# Mutating a minibinder against a carrier domain-containing protein

The target was a carrier domain-containing protein from Planctomycetota.

Target sequence: MVRISYLIVKELCMAKTKAQITEVVAEVLAEIQASSGREPVAITGQTCPIGDLPDFDSLNGVEATVELADRLGVEIPGVNVFVNEKGTKALRVSEITDNICSGLPTQGS

Starting binder sequence: PNKHMTEREKELEIQALLLIFLRTMKAEDLDPEEAKKLIDGMKEYLRSSGYYTEEELEEFRKDFEAAFARYLRRRQ

Here is the predicted structure of the unmutated complex.
Amino acid sequence: MVRISYLIVKELCMAKTKAQITEVVAEVLAEIQASSGREPVAITGQTCPIGDLPDFDSLNGVEATVELADRLGVEIPGVNVFVNEKGTKALRVSEITDNICSGLPTQGS
Amino acid sequence: PNKHMTEREKELEIQALLLIFLRTMKAEDLDPEEAKKLIDGMKEYLRSSGYYTEEELEEFRKDFEAAFARYLRRRQ
Repeated sequence: MVRISYLIVKELCMAKTKAQITEVVAEVLAEIQASSGREPVAITGQTCPIGDLPDFDSLNGVEATVELADRLGVEIPGVNVFVNEKGTKALRVSEITDNICSGLPTQGS
Repeated sequence: PNKHMTEREKELEIQALLLIFLRTMKAEDLDPEEAKKLIDGMKEYLRSSGYYTEEELEEFRKDFEAAFARYLRRRQ
């Protein structure tokens, strides 16, 4: 039956979506840092943008959140995806990606 | 203090204003003069609350104008 291959294709599509979101997050962050005259820093899934990136603050997080929503063509709930819901903890890129991904409508509509 | 507004509450207010500002830029396609008037109006709103120093208000203006400049550059 095709159920096993259907599941494998679904898992690959989910992984690709997270990889695409991570790439867009990294691009937006790099563009804000470059346009702000800040030193480039390698951005990985372990990077905590608020804290690790030079001078990247919560307002840059709001700016980036709006830009991410625009580039991904989705609504991102909340004001700043770079912090937790209470705004007390800065998130890692992998966590930001997971949160954005969980809020996306299903692609197979 | 005569009204308690924590630094975190002030930060959240500024973040909400930036979100509104950027969404308004997108929705209404404001030119640079209209954008500056909106920033000035938001600054006067904050000043009237009494929670912000002039130094904080100037930082607000600089931050929002920088965000607007980046917004314009991305739309090229």

All structures and binding outcomes here were computed, with no experimental measurements behind them.

## The two contacting helices

The predicted effect of Q15R, in the binder's first helix, was much weaker binding. Q15 had rested against target L59 and V62, whereas the variant could not be placed reliably. A long, charged side chain probably suited this nonpolar patch poorly. The starting design remained the parent.

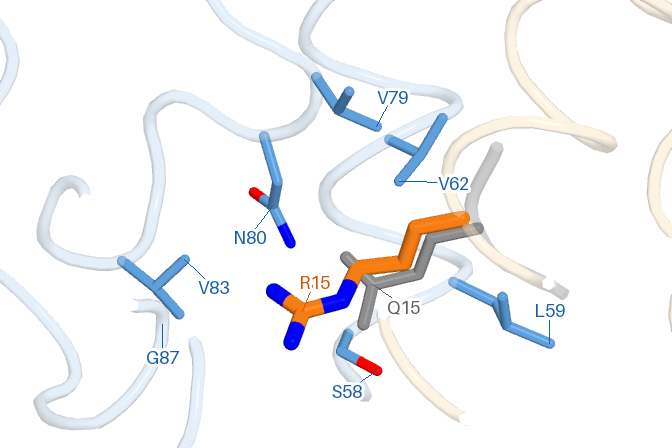
Q15R near target L59, V62 and N80, with the old side chain gray, the new one orange and target residues blue. Each close-up shows one of several predicted models, with close polar atoms joined by dashes; a bond that most other predictions lack is treated as absent in the text.

R8P/R70Y/R75N seemed to diminish predicted affinity greatly, leaving no dependable binding arrangement. Binder R8 had hydrogen-bonded to the target's K86 backbone. In the third helix, R70 had bonded to target S36 and formed a salt bridge with E63, while R75 had no regular partner. Losing either engaged arginine could have been costly.

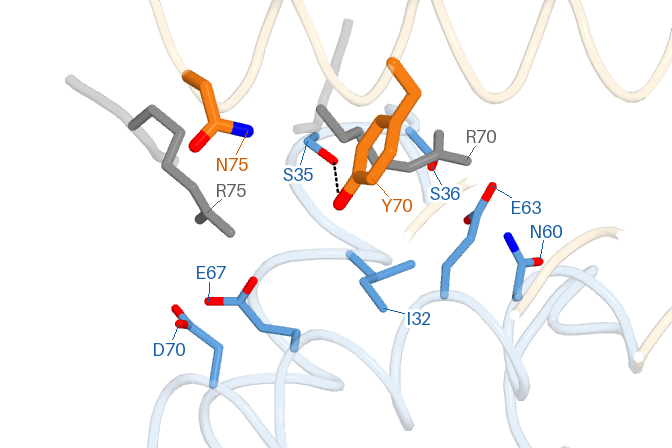
R70Y and R75N, with target S35, S36, E63 and E67.

For the L22R/K26R variant, computed affinity declined steeply, and the binder's placement became uncertain. In the first helix, L22 had lain against target E63 and V66, and K26 had paired with target D70. Although arginine can complement acidic residues, it may have fitted poorly beside the valine.

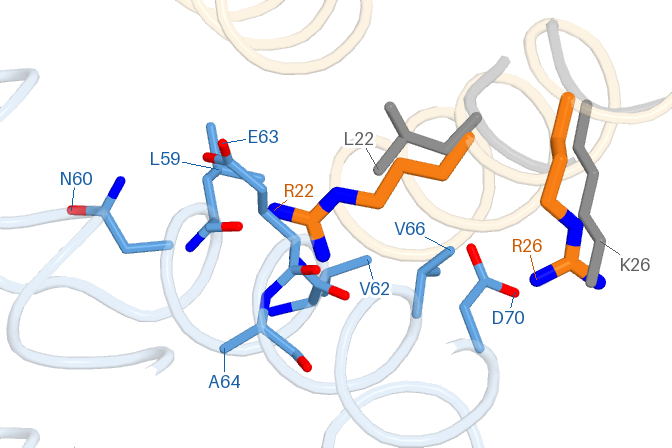
L22R/K26R laid onto the parent's pose, near target E63, V66 and D70.

With L19Y introduced into the first helix, predicted affinity rose. Leucine had touched only target V79, in a loop; tyrosine also reached the helical V66, suggesting that its ring covered more nonpolar surface. Among other shifts, binder Q15 gained a hydrogen bond to target N80, while binder R74 lost its salt bridge to E63. This design became the parent.

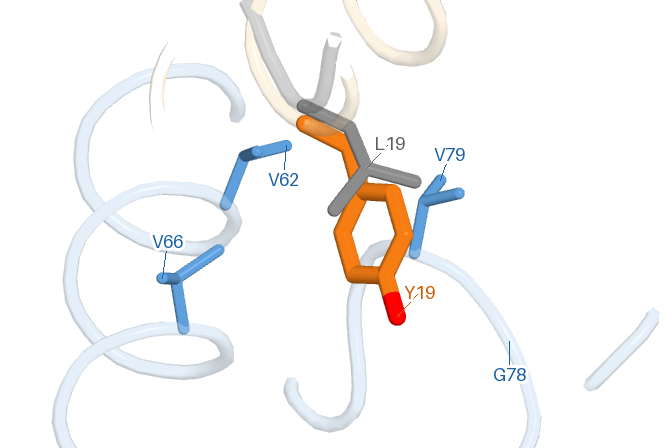
L19Y beside target V62, V66 and V79.

The expected effect of I14M/R70Y was far weaker binding. Binder I14 had contacted target L59, and R70 had paired with target E63, but the variant yielded no trustworthy complex. Removing the positive charge was a plausible cause, although the methionine might also have contributed.

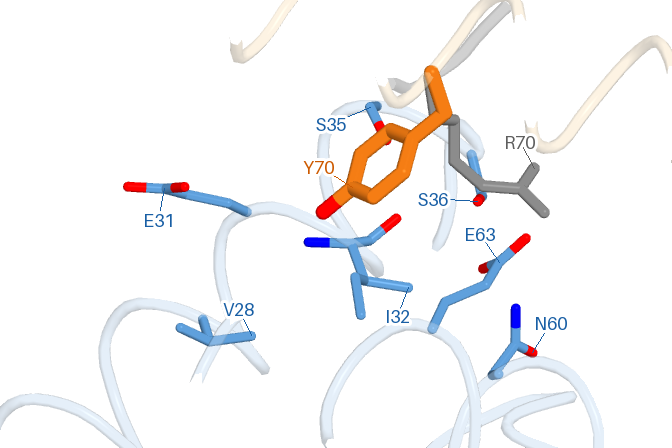
R70Y near target S35, S36 and E63.

E11D/L12Q/A67V appeared to enhance modelled affinity. Binder position 11 stayed disengaged, but Q12 hydrogen-bonded to the target's K86 backbone, which a leucine side chain cannot do, while R8 lost its bond there. V67 touched target E63 as alanine had, and binder R74 regained its bridge to E63. No mutation could be credited separately, and all three passed into the new parent.

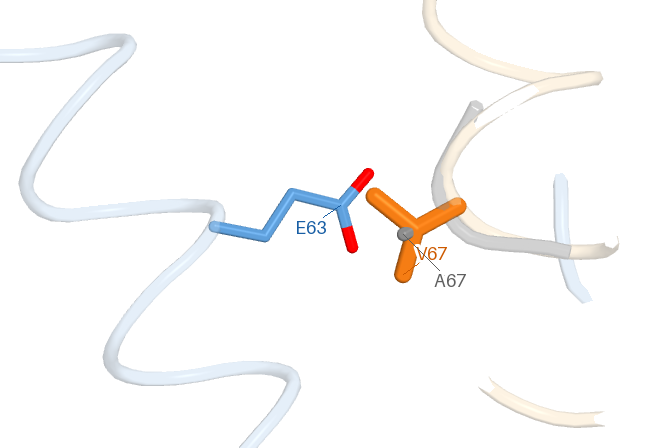
A67V beside target E63.

## The nonpolar patch around target L59 and V62

For the Q15R/Y19L variant, predicted affinity declined sharply. R15 still touched target V62 but lacked glutamine's contact with S58 and hydrogen bond to N80. L19 retained target V79 but gave up V62 and V66. Both a polar attachment and nonpolar coverage were lost, and either may have mattered.

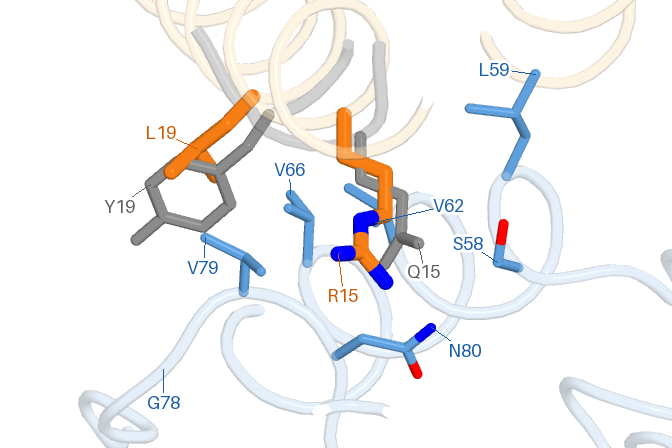
Q15R/Y19L among target S58, V62, V66, V79 and N80.

With Q15F/K26F introduced, computed affinity fell a long way. F15 lay against target S58, L59 and V62, and F26 against target V66 and D70. Phenylalanine could supply neither the hydrogen bond to N80 nor the salt bridge to D70, and the added packing apparently did not compensate.

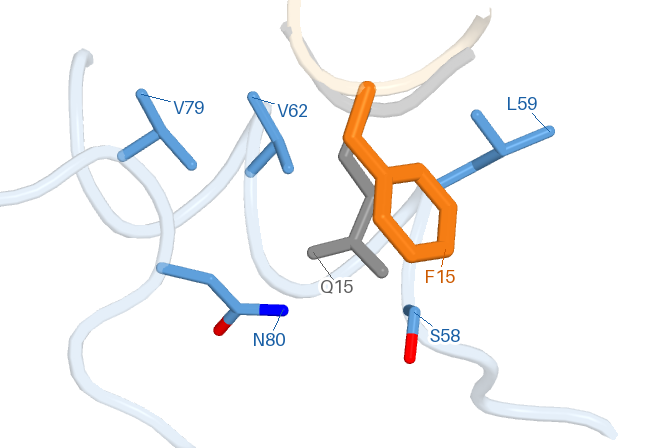
Q15F near target S58, L59, V62 and N80.

The predicted effect of M25A/F60Y was stronger binding, and this design became the parent. Position 25, in the binder's first helix, had no persistent target contact before or after. In the third helix, Y60 merely grazed target L59, whereas F60 had made no lasting contact. These contacts did not explain the gain.

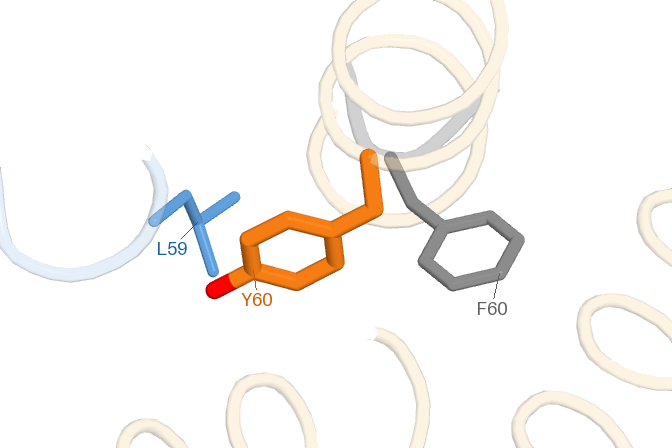
F60Y near target L59.

## The charged side of the interface

R70F seemed to diminish predicted affinity severely. The ring preserved contact with target S35 but lost the hydrogen bond to S36 and the salt bridge to E63. Because this mutation stood alone, it implicated binder R70 directly, most likely through its charged, hydrogen-bonding tip.

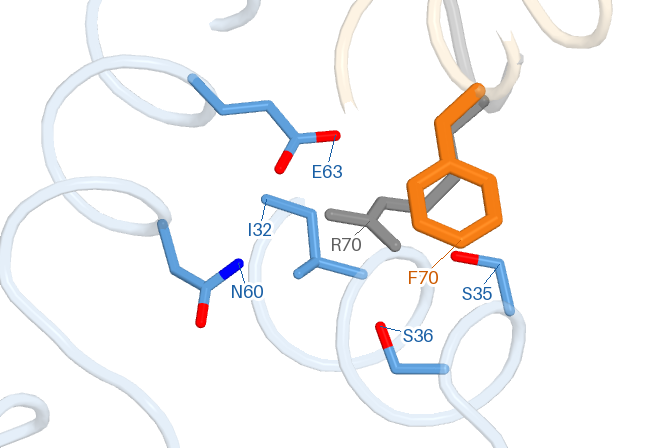
R70F beside target S35, S36 and E63.

For the V67I/R74V variant, modelled affinity declined. I67 added contact with target L59, and binder Y71 gained a hydrogen bond to target E63. However, the short, neutral V74 no longer engaged the target, where arginine had bridged to E63 and E67. That loss probably outweighed the additions.

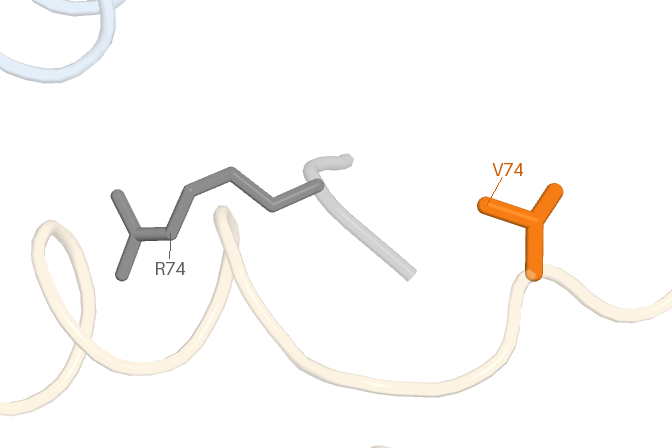
R74V with the parent laid onto the new pose and no target residue close enough to draw.

With R74Y introduced alone, predicted affinity fell. Tyrosine hydrogen-bonded to target E63, stayed against E67 and removed a positive charge close to target R71. Even so, the lost salt bridges appeared to be worth more than the new bond and any relief from repulsion.

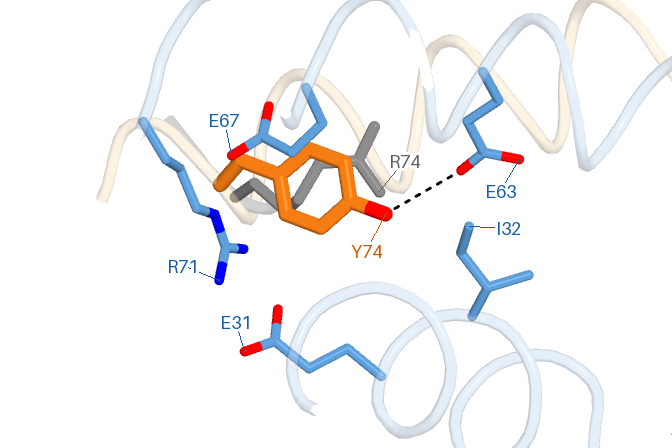
R74Y near target E63, E67 and R71.

The expected effect of R23V/D29R was binding neither appreciably stronger nor weaker. Binder position 23 exchanged a glancing contact with target E75 for one with V66, and loop position 29 remained unengaged. Both seemed peripheral, and the parent was retained.

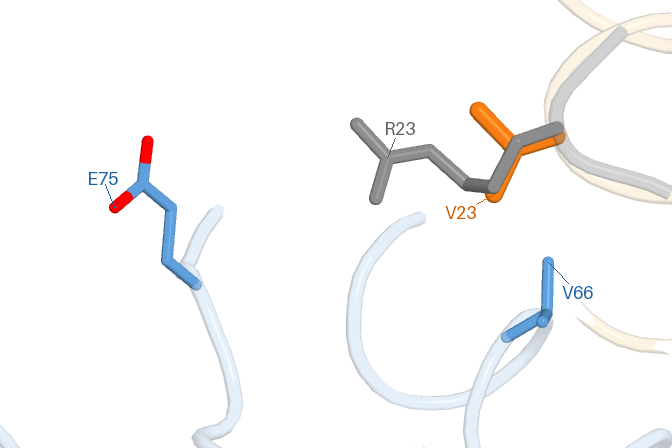
R23V near target V66 and E75.

## The interface from the target's loops to its helices

D11Y/Y19E appeared to diminish computed affinity greatly. Binder position 11, previously free, now met target S58 and L59. E19, however, kept only target V79, and binder Q12 lost its bond to the K86 backbone. A carboxylate was presumably a poor substitute for a ring among valines.

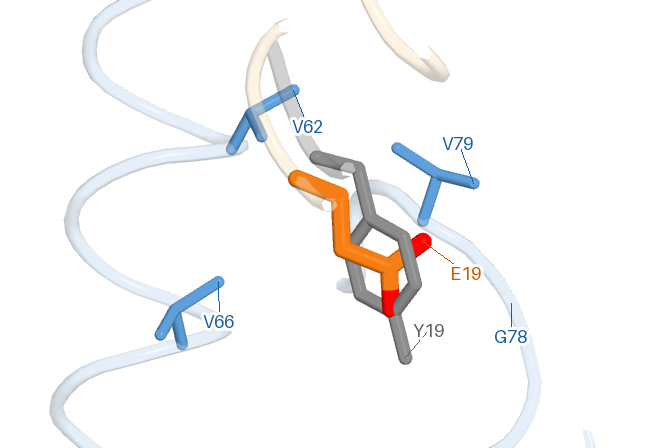
Y19E beside target V62, V66 and V79.

For the D11Q/R70Q variant, predicted affinity declined steeply. Binder position 11 still had no steady partner. Q70 preserved the hydrogen bond to target S36 but lost the S35 contact and E63 salt bridge, while binder I14 slipped off target L59. This suggested that hydrogen bonding alone could not replace arginine.

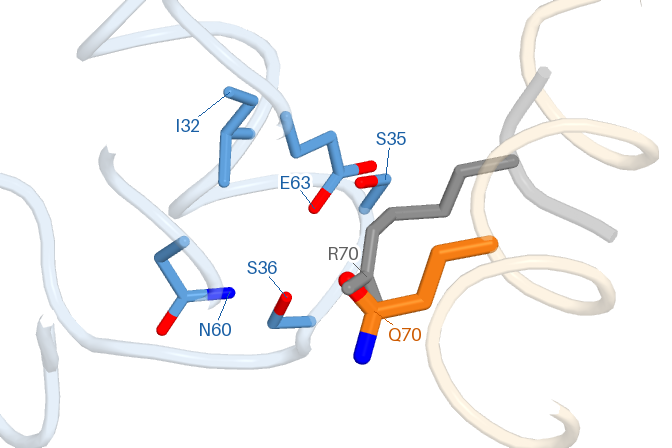
R70Q near target S35, S36 and E63.

With I14Y/Y19V introduced, modelled affinity fell sharply. Y14 touched target L59 as isoleucine had, while V19 held target V66 and V79 but lost V62. Binder R8 and Q12 also lost their contacts with target loop residues T88 and K86, so the altered side-chain sizes may have shifted the first helix.

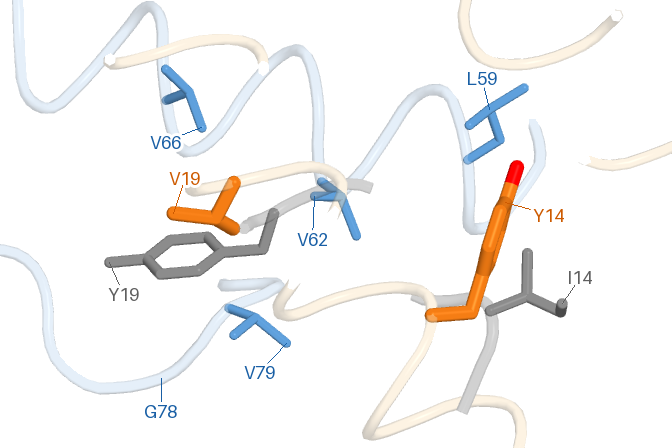
I14Y/Y19V among target L59, V62, V66 and V79.

The computed effect of Y19V/K26Y was much weaker binding. This time V19 lost target V66. Y26 reached that valine and hydrogen-bonded to target E67, but sacrificed the D70 salt bridge. Binder Q12 and Q15 lost their hydrogen bonds too, and the new contacts apparently could not cover these losses.

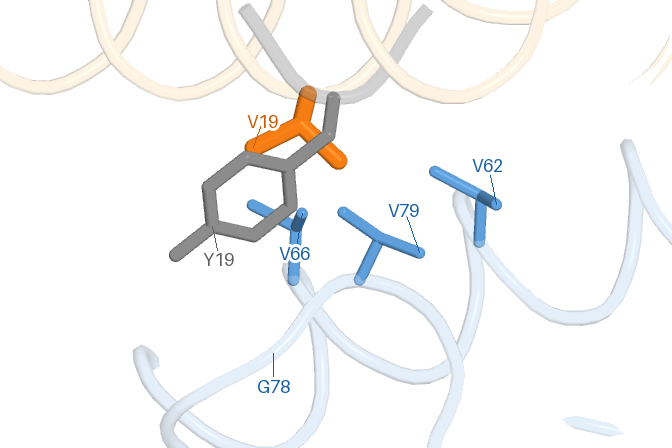
Y19V near target V62, V66 and V79.

L18I/D63Y seemed to diminish predicted affinity severely. Both binder positions still touched target L59, and I18 retained target V62. Binder D11 gained a hydrogen bond to target S58 as Q12 lost its bond to K86. Such modest changes did not account for so large a drop.

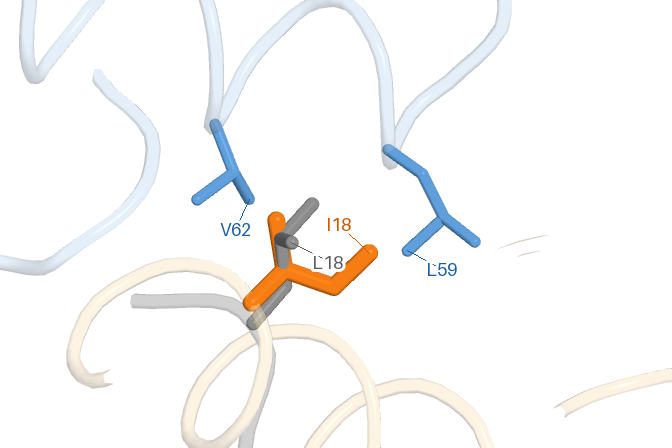
L18I beside target L59 and V62.

For the I14L/V67Y/R70L variant, computed affinity declined greatly, and no reliable complex emerged. In the parent, I14 had met target L59, while V67 and R70 converged on target E63. Losing arginine's polar interactions was a likely cause, though crowding by tyrosine or the change at position 14 could have added to it.

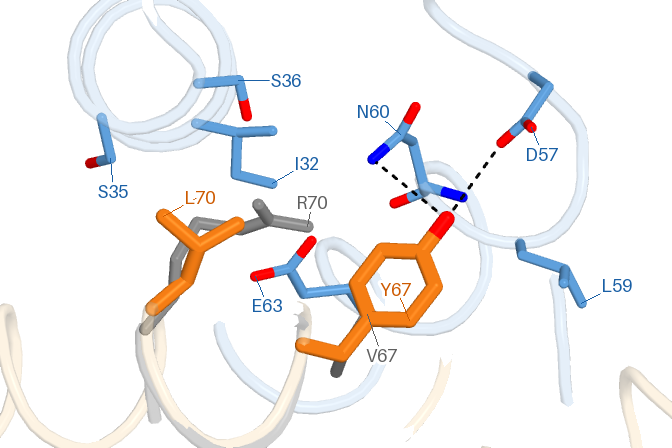
V67Y and R70L near target S35, S36, L59 and E63.

## The whole interface

The best design carried E11D/L12Q/L19Y/M25A/F60Y/A67V and was predicted to bind far better than the starting binder, through a confidently modelled interface.

Final binder sequence: PNKHMTEREKDQEIQALLYIFLRTAKAEDLDPEEAKKLIDGMKEYLRSSGYYTEEELEEYRKDFEAVFARYLRRRQ

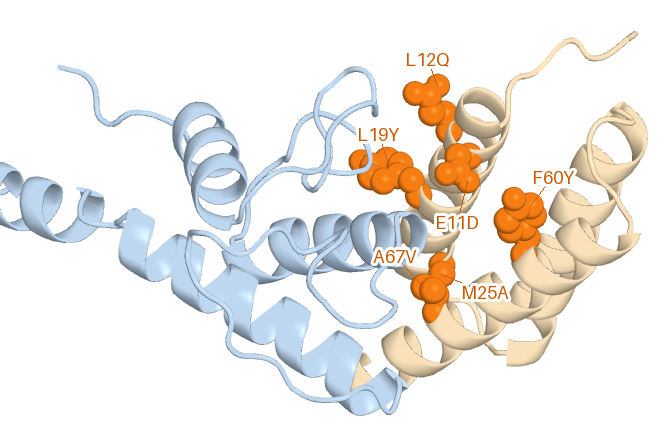
The final complex, with the target pale blue, the binder pale orange and side chains that differ from the start as orange spheres.

The predictions favored a first helix that covered target L59, V62, V66 and V79 with the aliphatic I14, L18 and L22 and the aromatic Y19, which outperformed leucine in a direct comparison. Polar binder residues bordered this patch: Q12 bonded to the target's K86 backbone, Q15 bonded to N80, and K26 paired with D70. On the third helix, D63 and V67 supplied packing, while the predictions favored arginine at position 70, facing target S36 and E63, and at position 74, facing E63 and E67. Binder A25 and Y60 helped as a pair, for reasons that remained unclear.

The clearest changes to avoid were arginine at binder position 15 and neutral replacements for R74 or, especially, R70. Small or acidic residues at 19, aromatic residues at 26 and substitutions at 14, 18 or 22 also accompanied large predicted losses, although only alongside other mutations. Extra packing generally did not repay the loss of a well-placed salt bridge or hydrogen bond.